Substitutions in an antibody Fv modelled against a Niallia DNA-binding protein

The target was a DNA-binding protein from Niallia, or possibly one domain of it: MENQIKIICPIDCGNAPKKQVLKEVCMAFALKEITSILEELADNITWNNIGQTSISGKEQVKQALIDDHTDQPTEIHIETIITHGNTGFVNGMVLMKNHHNYAFCHVYQFTSAGKKGKIKEITSYIIKLI

The starting Fv, numbered sequentially along each chain, was: VH: QVQLVESGGGLVKPGGSLRLSCAASGFTFSKAWMNWVRQAPGKGLEWVGRIKSKSDGYTTDHAAPVKGRFAISRDDSENTLYLQMNSLKTEDTAVYYCTTLGYRDYVVDEDGLGVWGQGTMVTVSS VL: DIQMTQSPSSLSASVGDRVTITCRAGQSVDLRLNWYQQKPGKAPKLLIYAVRLRLSGVPSRFSGSGSGTDFTLTISSLQREDFATYYCQQYEGPPSFGGGTKVEIK

All structures and outcomes here were computed, and none was confirmed by experiment.

1. The first mutant, VH Y106F/VL Y91N, was a far poorer predicted binder than the starting design, which remained the parent sequence. VH Y106 in CDR-H3 had only grazed target I5, I7, M27 and L31, whereas VL Y91 in CDR-L3 lay against target E75 and hydrogen-bonded to it. The mutant could not be placed reliably on the target. A short asparagine may have been unable to replace that ring.

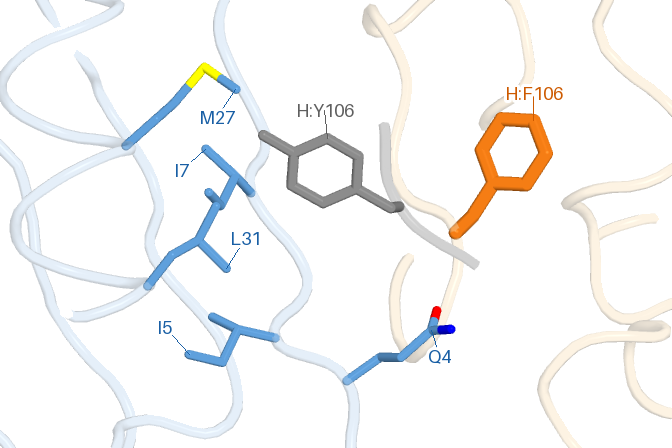
VH Y106F, overlaid on the parent's pose near target Q4, I5, I7, M27 and L31, with the old side chain gray, the new one orange and target residues blue. Only one of the repeated predictions is pictured each time, with dashes for its possible hydrogen bonds; the discussion ignores those that don't recur across predictions.

2. VL S28T/L31P brought a large predicted loss. In CDR-L1, VL S28 had only brushed target H99, but VL L31 had rested against target L95 and N101. Proline shortens that hydrophobic reach and constrains the backbone, a possible reason why no dependable complex emerged.

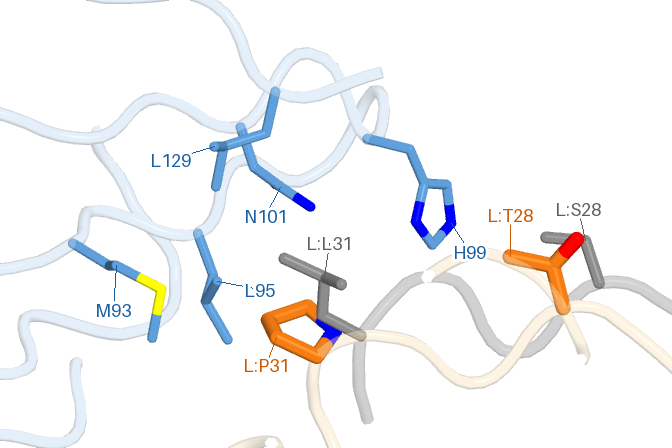
VL S28T/L31P with target M93, L95, H99, N101 and L129.

3. VH Y106N/VL D30Y was predicted to be severely damaging. VH Y106 had made only light contacts, while VL D30 had leaned on target H99 and hydrogen-bonded to N101 in the same target loop. A bulky tyrosine might not reproduce that arrangement, but the mutant's position was too uncertain to tell.

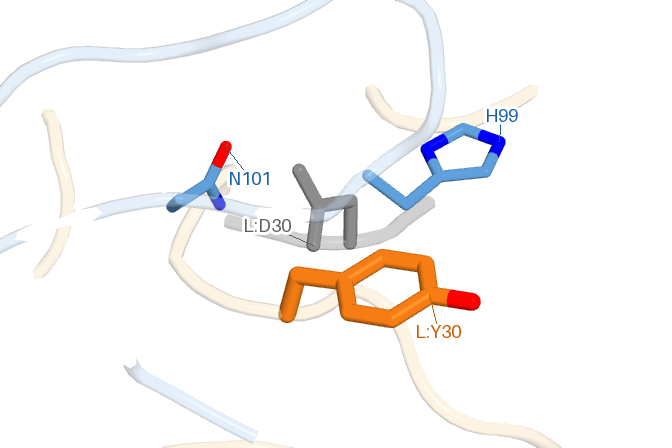
VL D30Y beside target H99 and N101.

4. VH W33N/D105K was predicted to weaken binding greatly. VH W33 in CDR-H1 had skimmed target K6, and VH D105 in CDR-H3 had hydrogen-bonded to target Q4. The pair removed a large ring and put a positive charge near a target segment that already carried one. Either could explain the lack of a trustworthy binding mode.

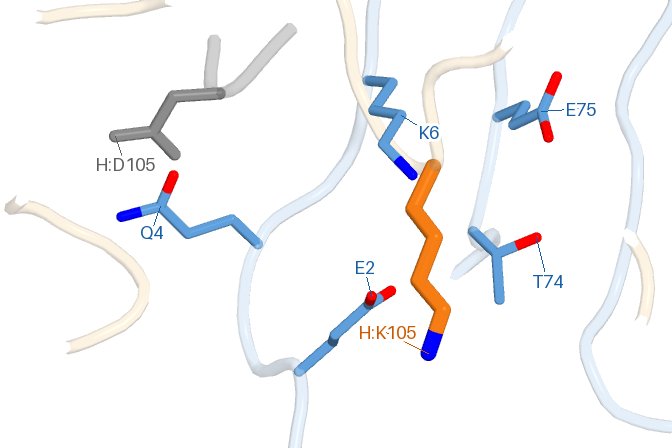
VH D105K, overlaid on the parent's pose, with target E2, Q4, K6, T74 and E75.

5. VH L101D/D109P, both in CDR-H3, gave a large predicted gain and became the parent sequence. VH L101 had made no steady contact, but the aspartate formed a backbone hydrogen bond with target K6. VH P109 lightly touched target C9, as its predecessor had, and also I11. Nearby, VH R104 settled against target K6 despite their like charges, and VH D105 paired backbone to backbone with target I5. Contacts lost were VH Y103 against target K6, VL L31 against target N101, and the salt bridge from VL R32 to target E75. The new acid may have offset the local positive charge and the proline may have stiffened the loop, but their contributions were not separated.

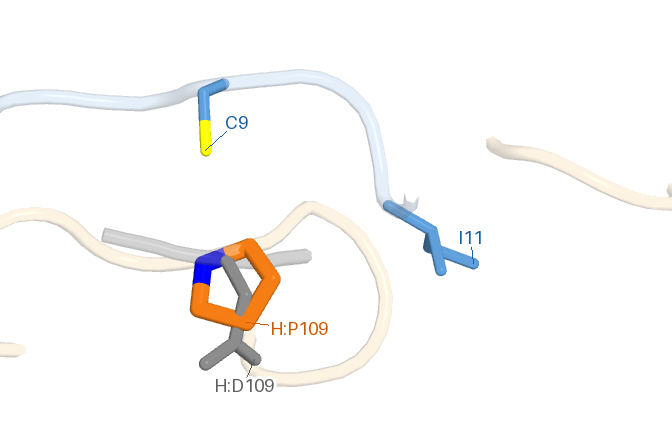
VH D109P beside target C9 and I11.

6. VH D56L/VL Y91H was a much poorer predicted binder, with no well-defined placement. VH D56 in CDR-H2 had been only marginally in contact with target Q4. Histidine kept a ring at VL 91, but like asparagine it is shorter than tyrosine, so the hydrogen bond to target E75 may have needed the full length.

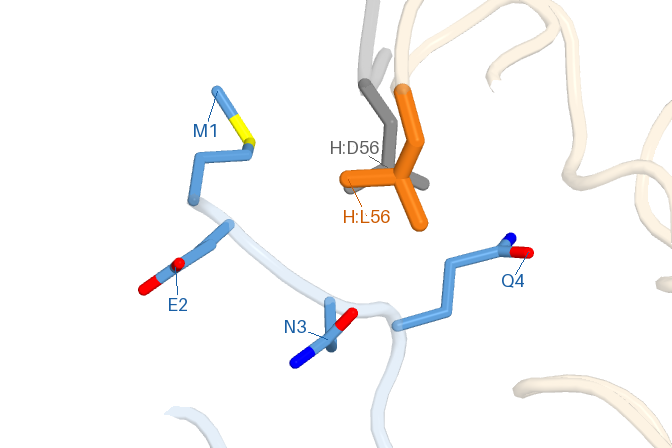
VH D56L near target M1, E2, N3 and Q4.

7. For VH R104S/E110D, the predicted loss was large. Serine hydrogen-bonded to target Q4 but gave up the arginine's packing against Q4 and K6. VH D110 kept the backbone bond to target C9 but lost the glutamate's contact with P10. VH D105 lost a bond to the target I5 backbone and its contact with target L31, and VL R32 traded its bond to target M96 for a salt bridge with E75. Relieving the like-charge pairing with K6 apparently did not make up for the lost contacts.

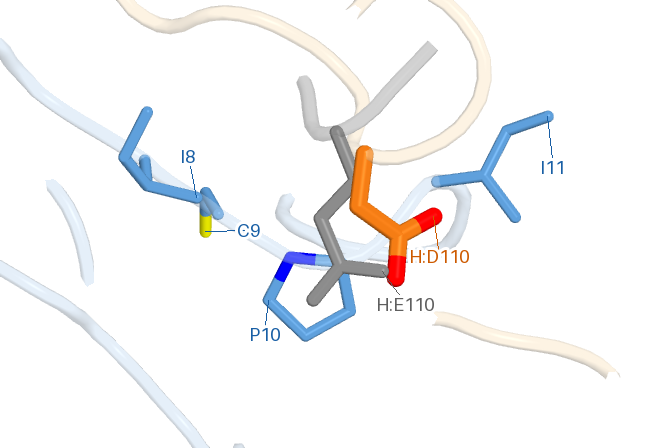
VH E110D with target I8, C9, P10 and I11.

8. VH D111Y/VL S28Y was predicted to weaken binding. VH D111 in CDR-H3 had sat against target I11, whereas the tyrosine found no steady partner. VL Y28 made fuller contact with target H99 than serine had, suggesting that extra packing there did not repay the loss at I11.

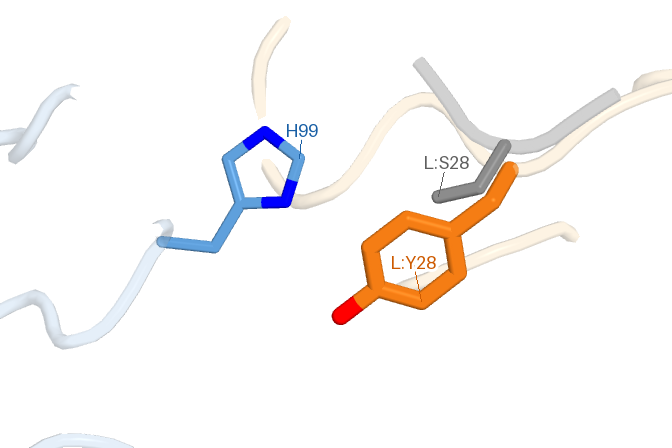
VL S28Y beside target H99.

9. VH D111A/VL R32D was predicted to be highly damaging, and no credible complex formed. Alanine shortened the side chain facing target I11. VL R32 in CDR-L1 had lain along target L95 and hydrogen-bonded to T74 and the M96 backbone. Aspartate lacks that reach and those hydrogen-bond donors, and nearby target E75 could have repelled it.

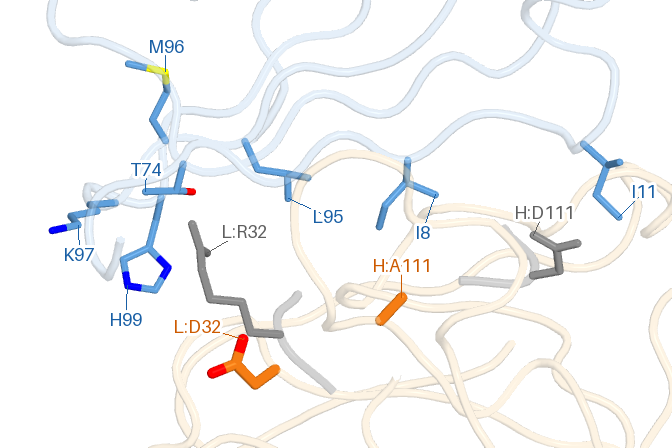
VL R32D and VH D111A with target I8, I11, T74, L95, M96, K97 and H99.

10. VH S55A/R104G was a poorer predicted binder. In CDR-H2, alanine lost the serine's faint contact with target Q4. Glycine only brushed target Q4 and I5, where arginine had covered Q4 and K6, and VH D105 lost its bonds to target I5 and its contact with target L31. Together with mutant 7, this suggested that VH R104 helped hold its neighbor in place.

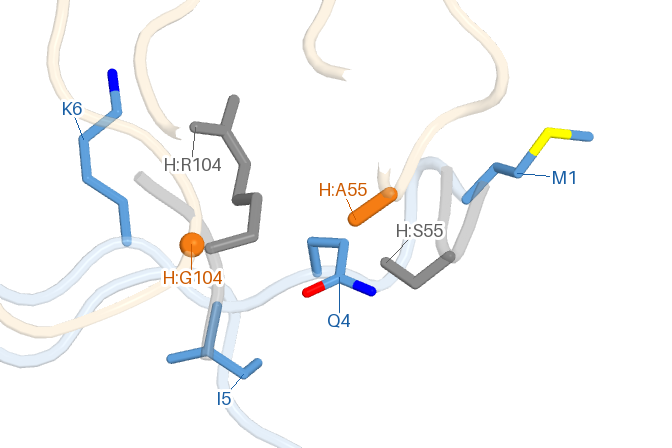
VH R104G and VH S55A with target M1, Q4, I5 and K6.

11. VL D30S/L31I led to a large predicted loss and an unresolved binding mode. VL D30 had engaged target H99 and N101, and VL L31 had nestled against M93 and L95 on a target strand. Isoleucine is just as hydrophobic but branches nearer the backbone, so shape may have mattered, though the serine alone could have been responsible.

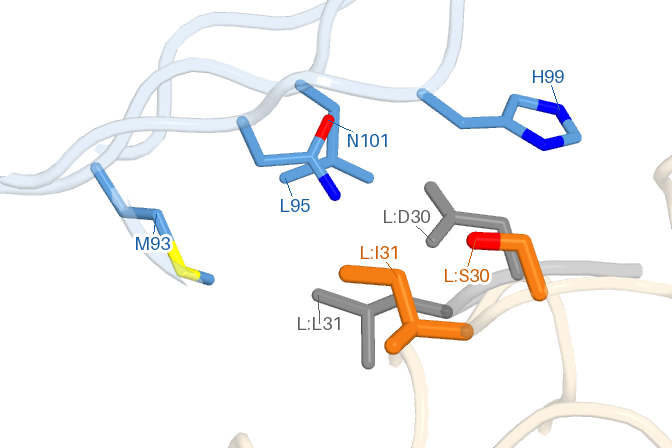
VL D30S/L31I, overlaid on the parent's pose, with target M93, L95, H99 and N101.

12. VH D111M/VL D30S was predicted to weaken binding sharply, again without a reliable placement. Methionine might seem a natural partner for target I11, but it came with the loss of the VL aspartate that bonded to target N101. Every mutant lacking VL D30 had fared badly, although each carried a second substitution.

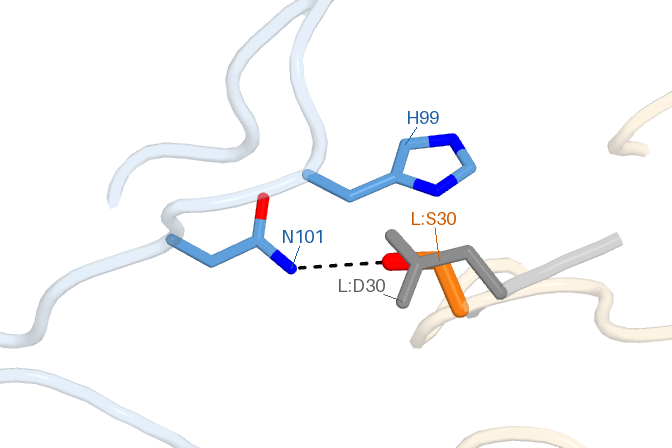
VL D30S beside target H99 and N101.

13. VH D56T/Y103R was a far poorer predicted binder. Old and new residues alike only skimmed the target, VH 56 at Q4 and VH 103 at K6, so their direct contacts did not explain the result. VL L53 gained contact with target H77, but VH D105 again lost its hold on target I5 and L31. Another arginine next to VH R104 and target K6 may have unsettled the loop.

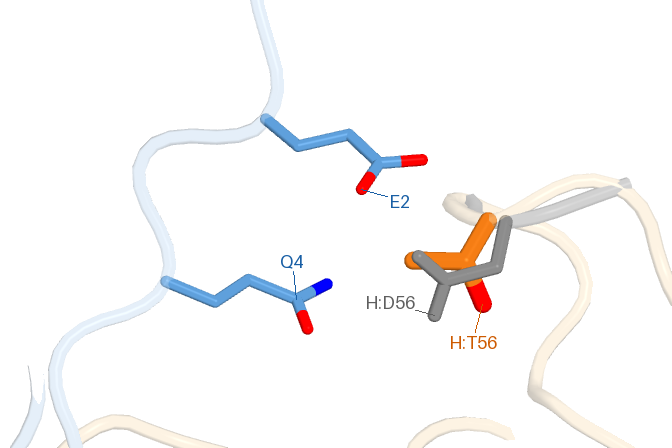
VH D56T near target E2 and Q4, with the parent overlaid on the mutant's pose.

14. VL S28V/A50S was predicted to be very damaging. VL S28 had just reached target H99, and VL A50 in CDR-L2 had just reached target H77. The mutant could not be positioned with any certainty, a result those slight contacts did not explain.

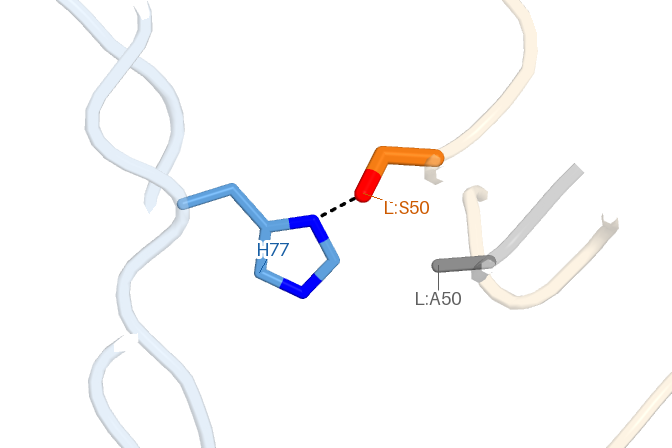
VL A50S beside target H77.

15. VH S53F/Y106K was predicted to be advantageous and became the parent sequence. VH S53 in CDR-H2 had lacked a steady contact, whereas phenylalanine lay against target Q4. VH K106 still grazed target I7 and M27 but no longer I5. The new ring contact was a plausible source of the gain, although neither substitution was tested alone.

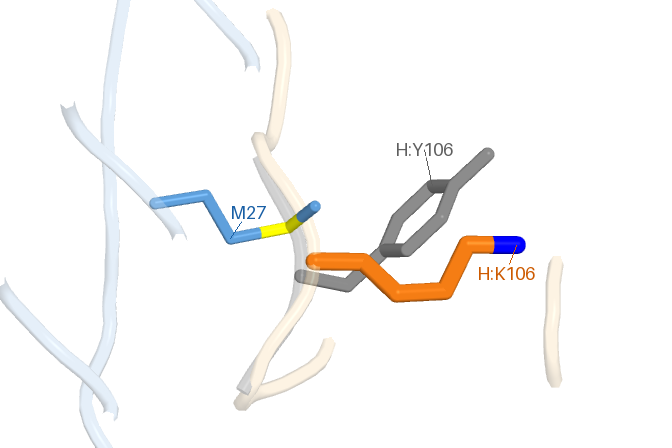
VH Y106K beside target M27.

16. VH S55N/VL R32S produced a large predicted loss, with no convincing complex. In this parent sequence, VH S55 hydrogen-bonded to target Q4, and VL R32 to target T74 and the M96 backbone. Serine, like aspartate earlier, was probably too short to replace the arginine, though the asparagine may also have interfered at Q4.

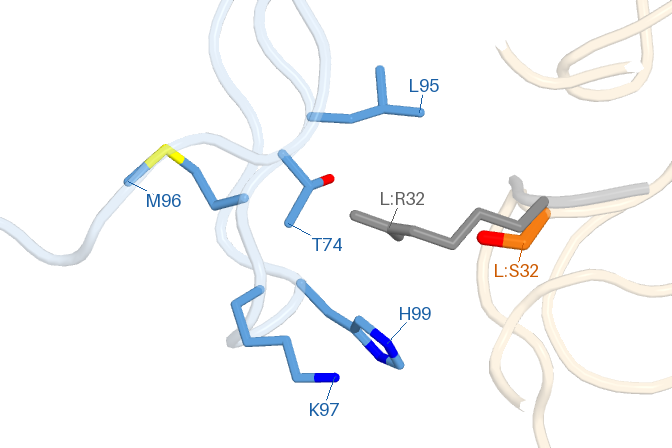
VL R32S, overlaid on the parent's pose, with target T74, L95, M96, K97 and H99.

The best design was mutant 15, a far better predicted binder than the start, with a confidently modelled interface. It carried VH S53F/L101D/Y106K/D109P and an unchanged VL: VH: QVQLVESGGGLVKPGGSLRLSCAASGFTFSKAWMNWVRQAPGKGLEWVGRIKFKSDGYTTDHAAPVKGRFAISRDDSENTLYLQMNSLKTEDTAVYYCTTDGYRDKVVPEDGLGVWGQGTMVTVSS VL: DIQMTQSPSSLSASVGDRVTITCRAGQSVDLRLNWYQQKPGKAPKLLIYAVRLRLSGVPSRFSGSGSGTDFTLTISSLQREDFATYYCQQYEGPPSFGGGTKVEIK

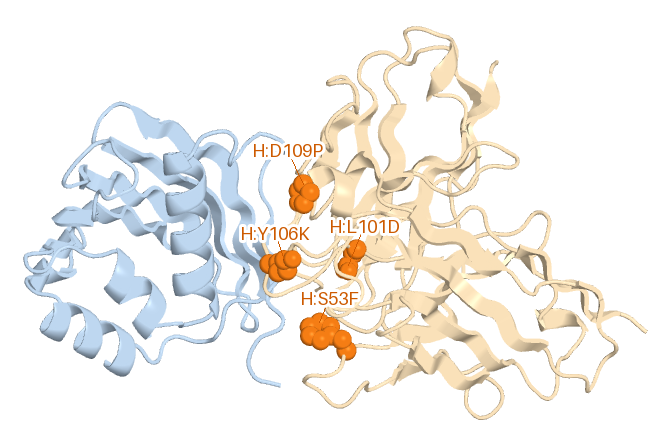
The final complex, with the target pale blue, the binder pale orange and the side chains that differ from the start as orange spheres.

The predictions favored a CDR-H3 that ran along the target's N-terminal strand, with backbone pairing from VH D105 to target I5, VH V108 to I7 and C9, and VH E110 to C9. Hydrophobic VH V107 filled the space between that strand and target K23 and M27 in the helix, while VH L113 covered target I8. Around target K6, the favored combination was an acid at VH 101, which ended up in a salt bridge, and a long arginine at VH 104. VH E110 and D111 met target P10 and I11, with proline at VH 109. Target Q4 suited an aromatic ring at VH 53 and hydrogen bonds from VH W33 and S55.

In VL, the predictions favored tyrosines at 49 and 91 for target E75, arginine at 32 for target T74 and M96, leucine at 31 for target L95, and acids at 30 and 92 for the target's H99–N101 loop. They argued against shortening VH R104, VL R32 or VL Y91, replacing VL D30, VL L31 or VH D111, and adding positive charge at VH 103 or 105. Because the substitutions all came in pairs, these preferences at single positions remained inferences.